# Fitting a helical minibinder to a Corynebacterium SCP domain

This site on an SCP domain-containing protein from Corynebacterium poses a mixed chemical problem. An extended loop presents greasy side chains right beside polar backbone groups, with arginines nearby, so a binder has to cover the former without stranding the latter. All the structures and binding effects discussed here come from a prediction model, and none from a laboratory test.

Target sequence: MRKRTAVVAAALAITLVPAPAQAQDLSSSFASMSSLPARQYDPGLPWDVAEASRAKTYRNINFYRMQNGRLPWLRTGQLDAQAQAWAEELSRTNSFRHSATNVYENIAFSSHSPEAAFEQWRTSPGHNRNMLSSAHVVGIGAAHGYVAGHGWGYIVVMQAR

Starting binder, 63 residues: MSEVEEIAKIMKRAEKVKSKEELVELVREIRSDVVDIEEAMIVIEAAYKIVEKRKKASSSSSS

Predicted structure:
């Protein structure tokens, strides 16, 4: 960002030294969010919080499947990465839409918690059918962002096949 | 075939395993792409038990 201005004016070769990652991460978290109506940058959920939410959603789905006489799903790293990328895309673009991926796909929004996704899906006939489908493997994505028509909150994506 | 498709085939094979030894070998085949290997072993064992329960129920109702 400053490079464009400095390139025009400066004769000095100035190398921008990256700020210490630890301090920047904390600063961007605190500065982020209280004063802007829409984010110019959405950092998503921290990886450990996102993983806890993804893991709990996965376990809720598998318990539900077994209660209904279905085989549980295996959670794969590749589908996790794919579902996570879609959740982050929805957050980045302020949108709420299905991917073009050939999977059984559920998406959910909640202003309160990512864990609300499972119950929303359970009580929606189409989403419920997807959770009880004949798929064998699954990935879960979880992000935080603004969604047009819904506001700020959590976006959760299930992709199974 | 993608790694996801290979793992899905392994889950289909889990319906046909006849011993714990076959189950352990099946889990070893998917080790590199599962998120948590211990959880995967539990899930595949649960799938095996469900399939075995279905076979018993089918046999009982047929007699």
């Amino acid at each position: 960002m400053r490079k464009r201005t400095a390139v025009v004016a400066a004769a000095l070769a100035i190398t921008l030294v990256p700020a210490p990652a630890q301090a920047q991460d904390l600063s961007s978290s605190f500065a982020s969010m209280s004063s802007l109506p829409a984010r110019q940058y959405d950092p998503g959920l921290p990886w450990d919080v996102a993983e806890a939410s993804r893991a709990k959603t996965y376990r809720n789905i598998n318990f539900y499947r077994m209660q209904n006489g279905r085989l549980p799903w295996l959670r794969t790293g590749q589908l996790d990465a794919q579902a996570q990328a879609w959740a982050e895309e929805l957050s980045r673009t302020n949108s709420f839409r299905h991917s073009a991926t050939n999977v059984y796909e559920n998406i959910a929004f909640s202003s309160h918690s990512p864990e609300a996704a499972f119950e929303q899906w359970r009580t929606s006939p189409g989403h419920n059918r997807n959770m009880l489908s004949s798929a064998h493997v699954v990935g879960i994505g979880a992000a935080h962002g603004y969604v047009a028509g819904h506001g700020w909150g959590y976006i959760v994506v299930m992709q199974a096949r | 075939m993608s790694e996801v498709e290979e793992i899905a085939k392994i889950m289909k094979r889990a319906e046909k395993v006849k011993s714990k030894e076959e189950l352990v070998e099946l889990v070893r085949e998917i080790r590199s792409d599962v998120v948590d290997i211990e959880e995967a072993m539990i899930v595949i064992e649960a799938a095996y038990k469900i399939v075995e329960k279905r076979k018993k129920a089918s046999s009982s109702s047929s007699s």

The binder's first and third helices lie against the target's loop, which includes L71, P72 and L74. Helix 1 also reaches the target's Q78, H136, V137 and R161. Each round makes one or more swaps in the parent sequence, meaning the best design so far, and is compared with it.

## Round 1: K18T

With K18T, predicted binding is essentially unchanged. Neither lysine nor threonine at this binder loop position makes lasting contact with the target, so the lost charge has no obvious partner to miss. The parent keeps K18.

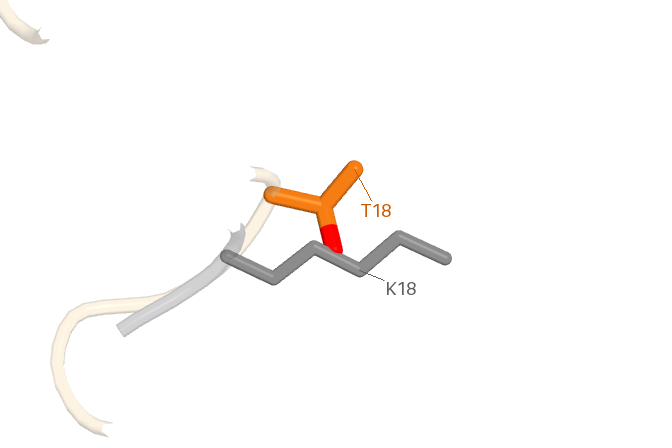
K18T, with no target residue close enough to draw; close-ups show the old side chain in gray, the new in orange and target residues in blue. Dashes in these pictures mark polar contacts in a single prediction; the description keeps to bonds found in a majority of the models.

## Round 2: I7A

I7A is predicted to bind much more tightly. In helix 1, the isoleucine rests against the target's T76 and V137, whereas alanine only grazes those residues and L74. Binder E3 picks up hydrogen bonds to the target's Q78, while V4 and D33 lose theirs in that region.

My reading is that the branched side chain crowds this spot, and trimming it lets the helix settle differently. I7A enters the parent sequence.

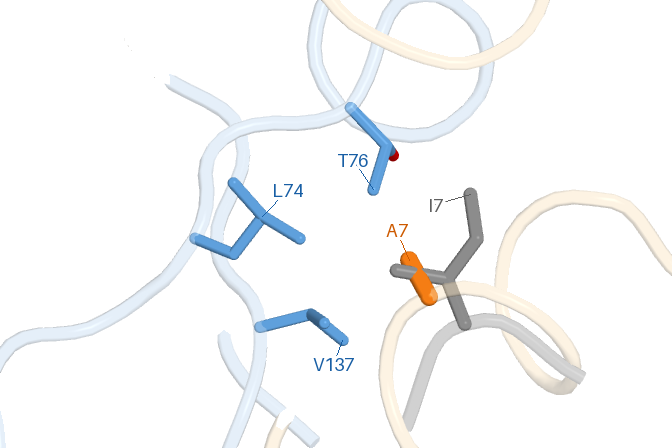
I7A beside the target's L74, T76 and V137.

## Round 3: L23K/V51A

The L23K/V51A variant is predicted to bind far more weakly. V51 in helix 3 covers the target's L71, a contact that alanine loses, and binder E3 also lets go of the target's Q78. Position 23 in helix 2 has no steady target contact either way, although lysine there could disturb the binder's own packing. Either swap could be responsible, and neither is kept.

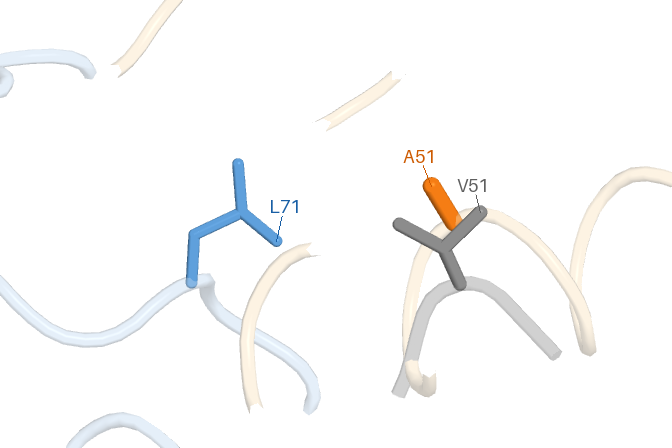
V51A next to the target's L71.

## Round 4: E39D/R54V

E39D/R54V gives much weaker predicted binding, and the model cannot place the binder with confidence. In the parent's helix 3, E39 leans on the target's Y58 and forms a salt bridge with its R75, while R54 hydrogen-bonds to the target's G69 backbone. Aspartate keeps the charge but shortens the reach, and a valine side chain cannot donate a hydrogen bond. Both polar anchors may suffer, and the parent stands.

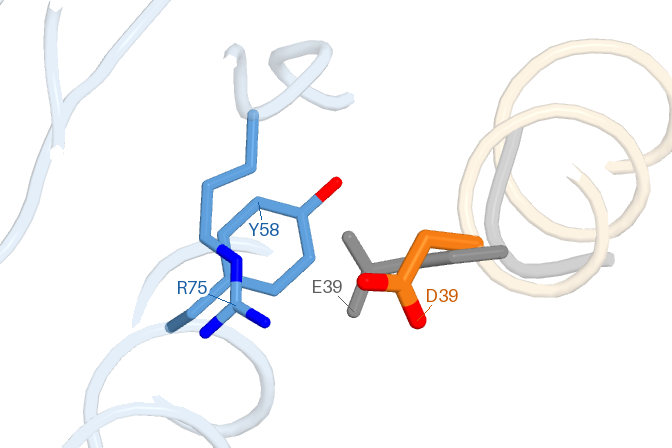
E39D near the target's Y58 and R75, with the variant laid onto the earlier design's pose.

## Round 5: V4Y/M11K

This pair, V4Y/M11K, is predicted to bind far more weakly. In the parent's helix 1, V4 nestles against the target's Q78, L79 and R161, and M11 lies across its L74 and H136. The binder shifts, and neither replacement holds a steady contact. Tyrosine may be too bulky and lysine too polar, but their effects cannot be separated. Both are dropped.

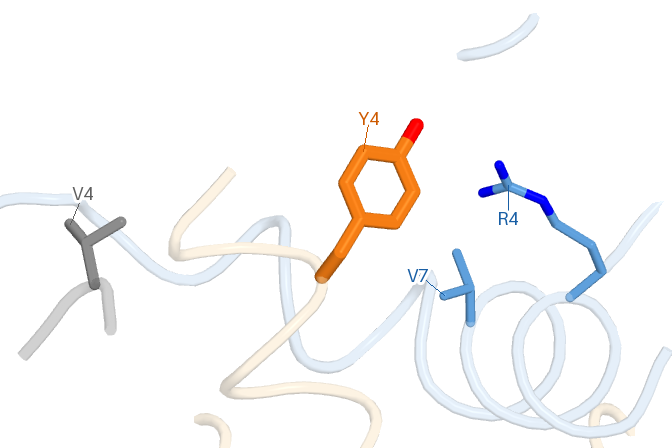
V4Y with the target's R4 and V7, the old binder being laid onto the new pose.

## Round 6: A14V/M41K

Tighter binding is predicted for A14V/M41K. Neither position 14 in helix 1 nor position 41 in helix 3 stays in contact with the target, before or after, so the contacts do not explain the gain. Valine might fill space within the binder and lysine might suit a solvent-facing spot, but that is conjecture. Both swaps join the parent.

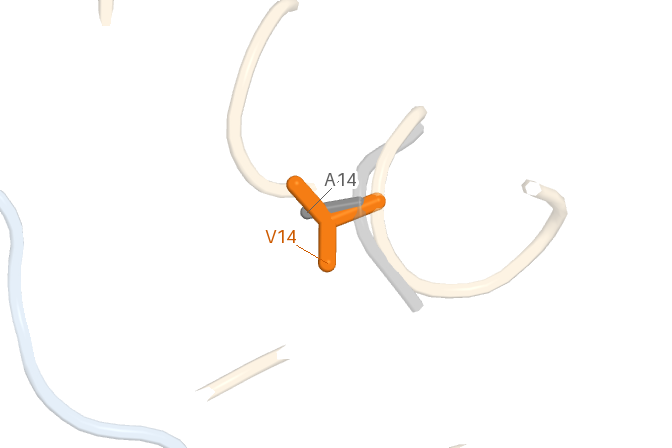
A14V, with no target residue near enough to be drawn.

## Round 7: M11N/A40I

M11N/A40I is predicted to bind much more weakly, with no reliable placement on the target. Asparagine puts a short polar amide where methionine covers the target's L74 and H136. Isoleucine adds bulk in helix 3, where A40 only brushes that same L74. Lost nonpolar cover and crowding are both plausible causes, and the parent is retained.

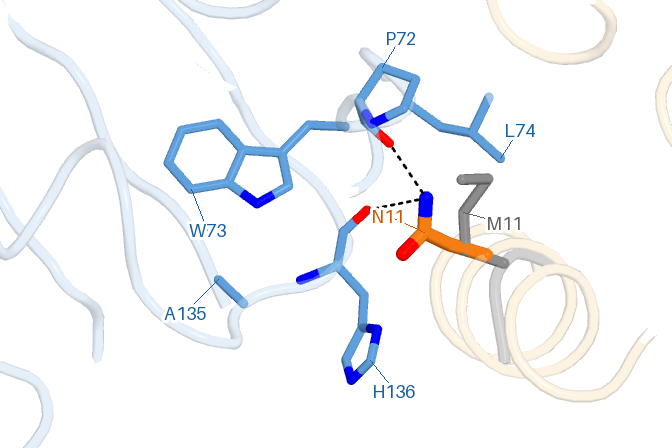
M11N among the target's P72, W73, L74, A135 and H136.

## Round 8: A8S

A8S makes no appreciable difference to predicted binding. Alanine in helix 1 sits against the target's V137, while serine lightly touches V137 and H136. The hydroxyl appears small enough to fit but finds no hydrogen bond to the target, and A8 stays.

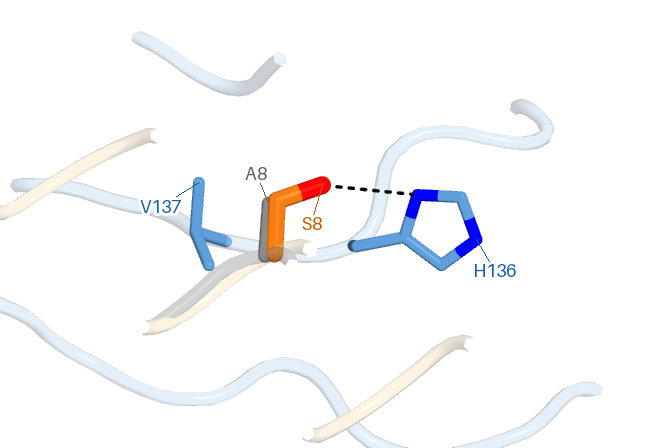
A8S facing the target's H136 and V137.

## Round 9: A40W/A47E

For A40W/A47E, the model predicts far weaker binding and settles on no convincing arrangement. Both of the parent's alanines face nonpolar target residues from helix 3, with A40 just reaching L74 and A47 lying against P72. Tryptophan demands much more room, and glutamate brings a charge to a greasy surface. Either could keep the helix from seating, and neither goes forward.

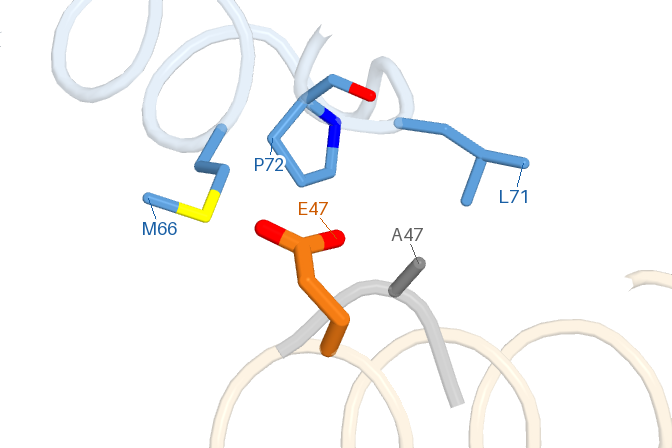
A47E near the target's M66, L71 and P72, with the variant laid onto the earlier design's pose.

## Round 10: S2L/I50D

Predicted binding is much weaker with S2L/I50D. I50 in helix 3 spans the target's M66 and L71, but aspartate holds on to M66 alone. At the binder's N-terminus, leucine loses the faint contact that serine has with the target's Q78. I suspect the carboxylate beside hydrophobic side chains, though it is not tested alone. The parent is unchanged.

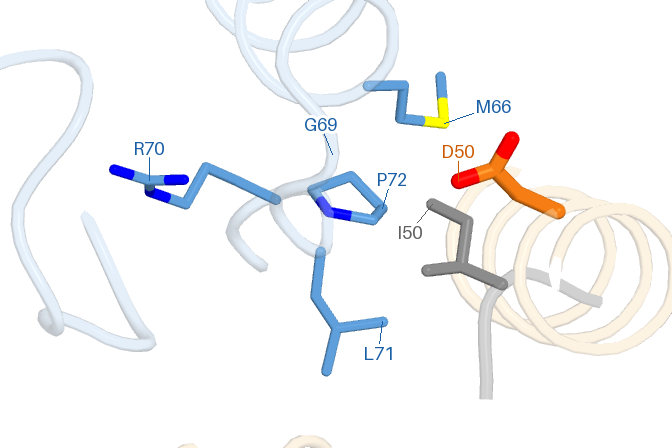
I50D beside the target's M66, L71 and P72.

## Round 11: E3M/A7F

E3M/A7F is expected to bind far more weakly. Methionine preserves the backbone hydrogen bond to the target's Q78 but loses glutamate's packing there. Phenylalanine presses on the target's L74 and T76, which alanine scarcely reaches. Meanwhile, binder V34 loses its backbone bond to the target's G77, and binder E39 its salt bridge to R75.

As with the original isoleucine, bulk at position 7 seems a poor fit, although E3M may contribute. Both swaps are discarded.

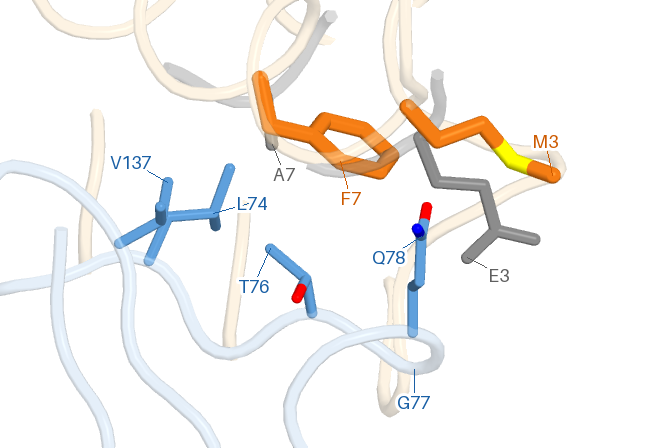
A7F and E3M along the target's L74, T76, G77, Q78 and V137.

## Round 12: A47Q/R54D

The prediction for A47Q/R54D is much weaker binding, with the binder's position left uncertain. Glutamine puts a longer, polar side chain where alanine meets the target's P72. Aspartate reverses the charge of R54, which in the parent hydrogen-bonds to the target's G69 backbone and lies along its L71. This echoes rounds 4 and 9, without isolating either position. The parent stays.

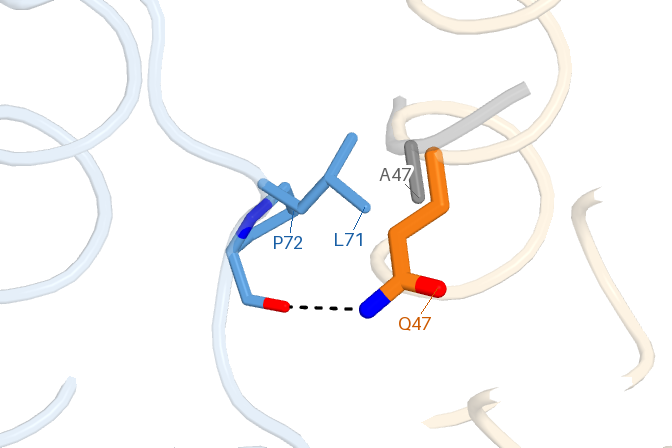
A47Q next to the target's L71 and P72.

## Round 13: E3H/A40I

E3H/A40I is also predicted to bind far more weakly. Histidine hardly meets the target's Q78, losing the backbone bond and packing that E3 provides. Isoleucine makes fuller contact with the target's L74 than alanine does, but binder V35 loses L74 and T76, and binder V34 loses its bond to G77. The larger residue may be displacing the binder's own loop, though E3H could also be responsible. Neither is adopted.

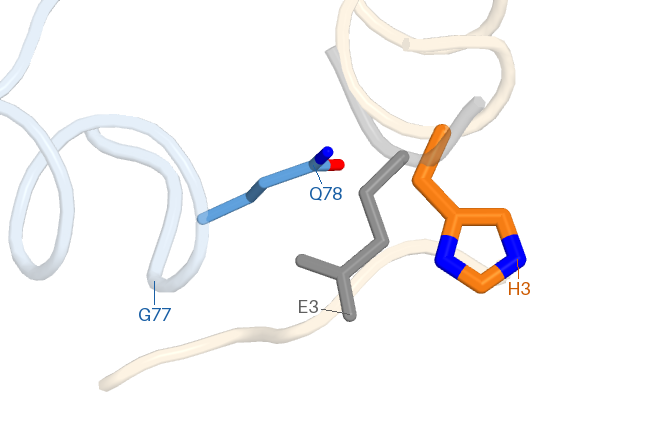
E3H by the target's G77 and Q78.

## Round 14: I30L/K53A

I30L/K53A is predicted to bind more tightly. Leucine in the binder's loop just reaches the target's L74, with which isoleucine has no steady contact. Position 53 in helix 3 stays off the target as either residue. Elsewhere, binder E5 regains its starting salt bridge to the target's R161, and binder A47 adds contact with L71. A subtle repacking may explain the gain, which belongs to the pair, and both swaps enter the parent.

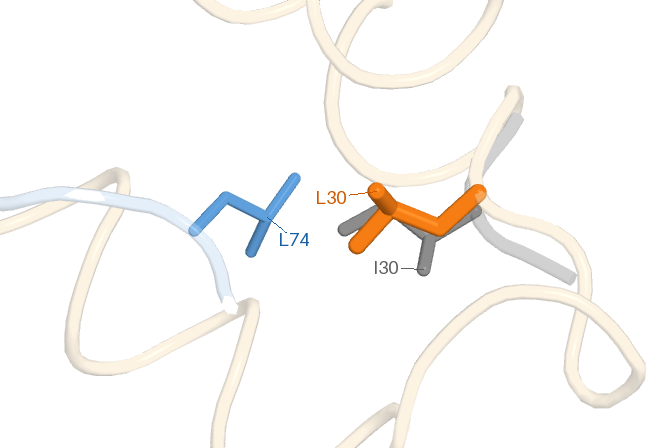
I30L near the target's L74.

## Round 15: A8F/M11L

With A8F/M11L, the binder is predicted to bind much more weakly. Phenylalanine extends beyond the target's V137 to H136 and R161, and leucine adds the target's W73 to methionine's L74 and H136 contacts. However, the salt bridges from binder E5 and E39 disappear, as does the backbone bond from binder V34. The extra bulk may wedge the binder out of register. The pair is not kept.

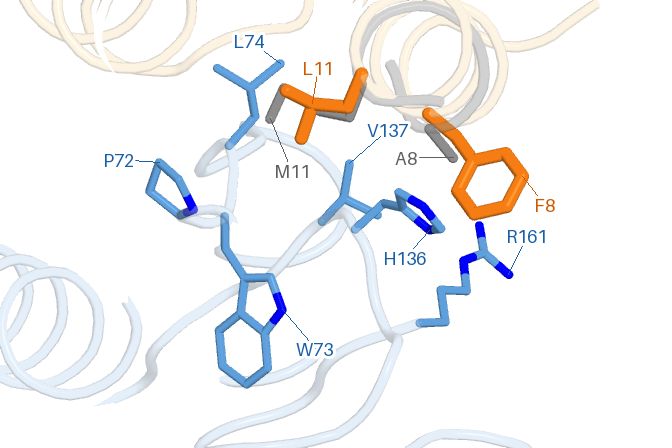
M11L and A8F against the target's W73, L74, H136, V137 and R161.

## Round 16: E5D

E5D leaves predicted binding about where it was. Aspartate in helix 1 keeps glutamate's salt bridge to the target's R161, suggesting that this pairing tolerates a shorter acid. With no clear gain, the parent keeps E5.

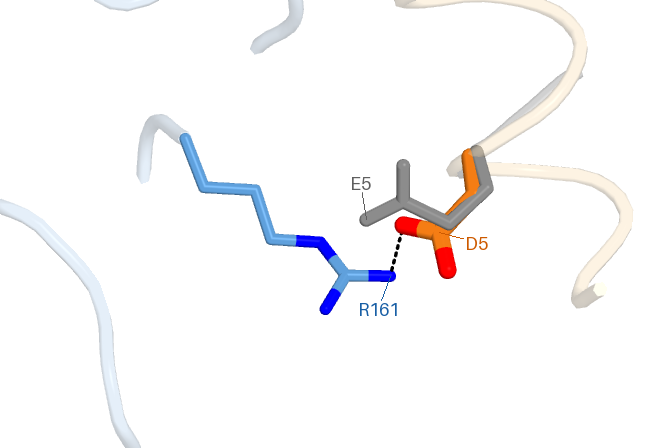
E5D beside the target's R161.

## Round 17: V4T/V27K

V4T/V27K is predicted to bind about as tightly as the parent. Threonine, similar in shape to valine, retains the contacts with the target's Q78, L79 and R161, reaches its V137, and adds hydrogen bonds to T76 and Q78. Position 27 in helix 2 remains off the interface. Binder V34's backbone bond and E39's salt bridge are lost, perhaps offsetting the new bonds. Neither swap is carried forward.

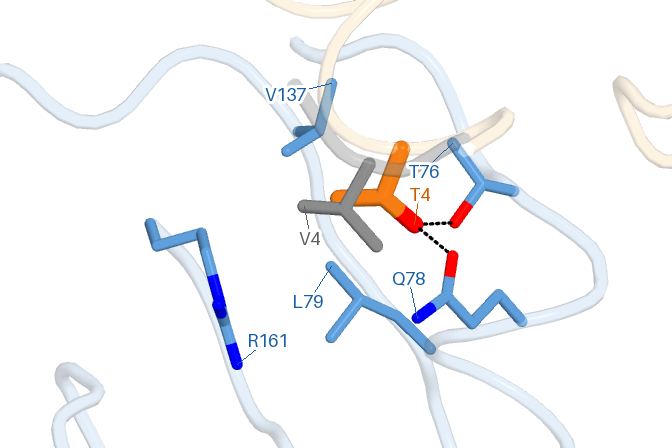
V4T among the target's T76, Q78, L79, V137 and R161.

## Round 18: M11L

On its own, M11L has no real effect on predicted binding. Leucine covers the target's L74 and H136 as methionine does, so either nonpolar side chain seems adequate. That points to A8F, alone or in combination with leucine, as the source of the loss in round 15. The parent keeps M11.

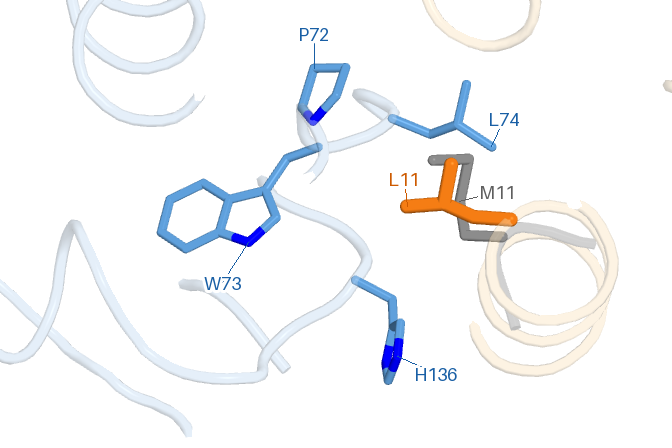
M11L near the target's P72, W73, L74 and H136.

## The resulting design

The best design carries I7A/A14V/I30L/M41K/K53A. It is predicted to bind much more tightly than the starting binder, with a confidently modelled interface.

Final sequence: MSEVEEAAKIMKRVEKVKSKEELVELVRELRSDVVDIEEAKIVIEAAYKIVEARKKASSSSSS

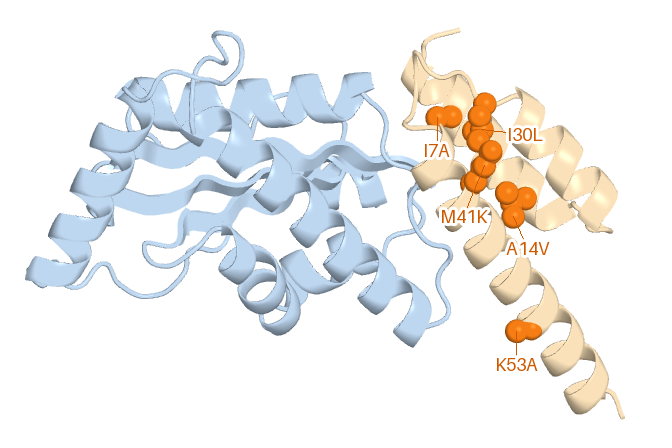
The whole final complex, with the target in pale blue, the binder in pale orange and the side chains that differ from the start as orange spheres.

## What this target wants

The predictions favor a close-fitting nonpolar face over the target's L71, P72 and L74. On the binder, that means methionine or leucine at 11, hydrophobic V43, I50 and V51, and small A40 and A47. Helix 1 does best with compact residues facing the target's T76, L79 and V137: alanine at 7, alanine or serine at 8, and valine or possibly threonine at 4.

Around that face, the favored design pairs an acid at binder position 5 with the target's R161, E39 with its R75, and R54 with its G69 backbone. Binder E3 rests against the target's Q78, while the binder's V34 backbone bonds to the target's G77 and V35 covers L74 and T76.

The predictions argue against bulk at binder positions 4, 7, 8 and 40, polar or charged side chains at 11, 47 and 50, and shortening E39, V51 or R54. Most of these warnings rest on paired swaps, so they are provisional for any one position. The clearest single lesson is I7A, where a smaller side chain making less contact gives much tighter predicted binding.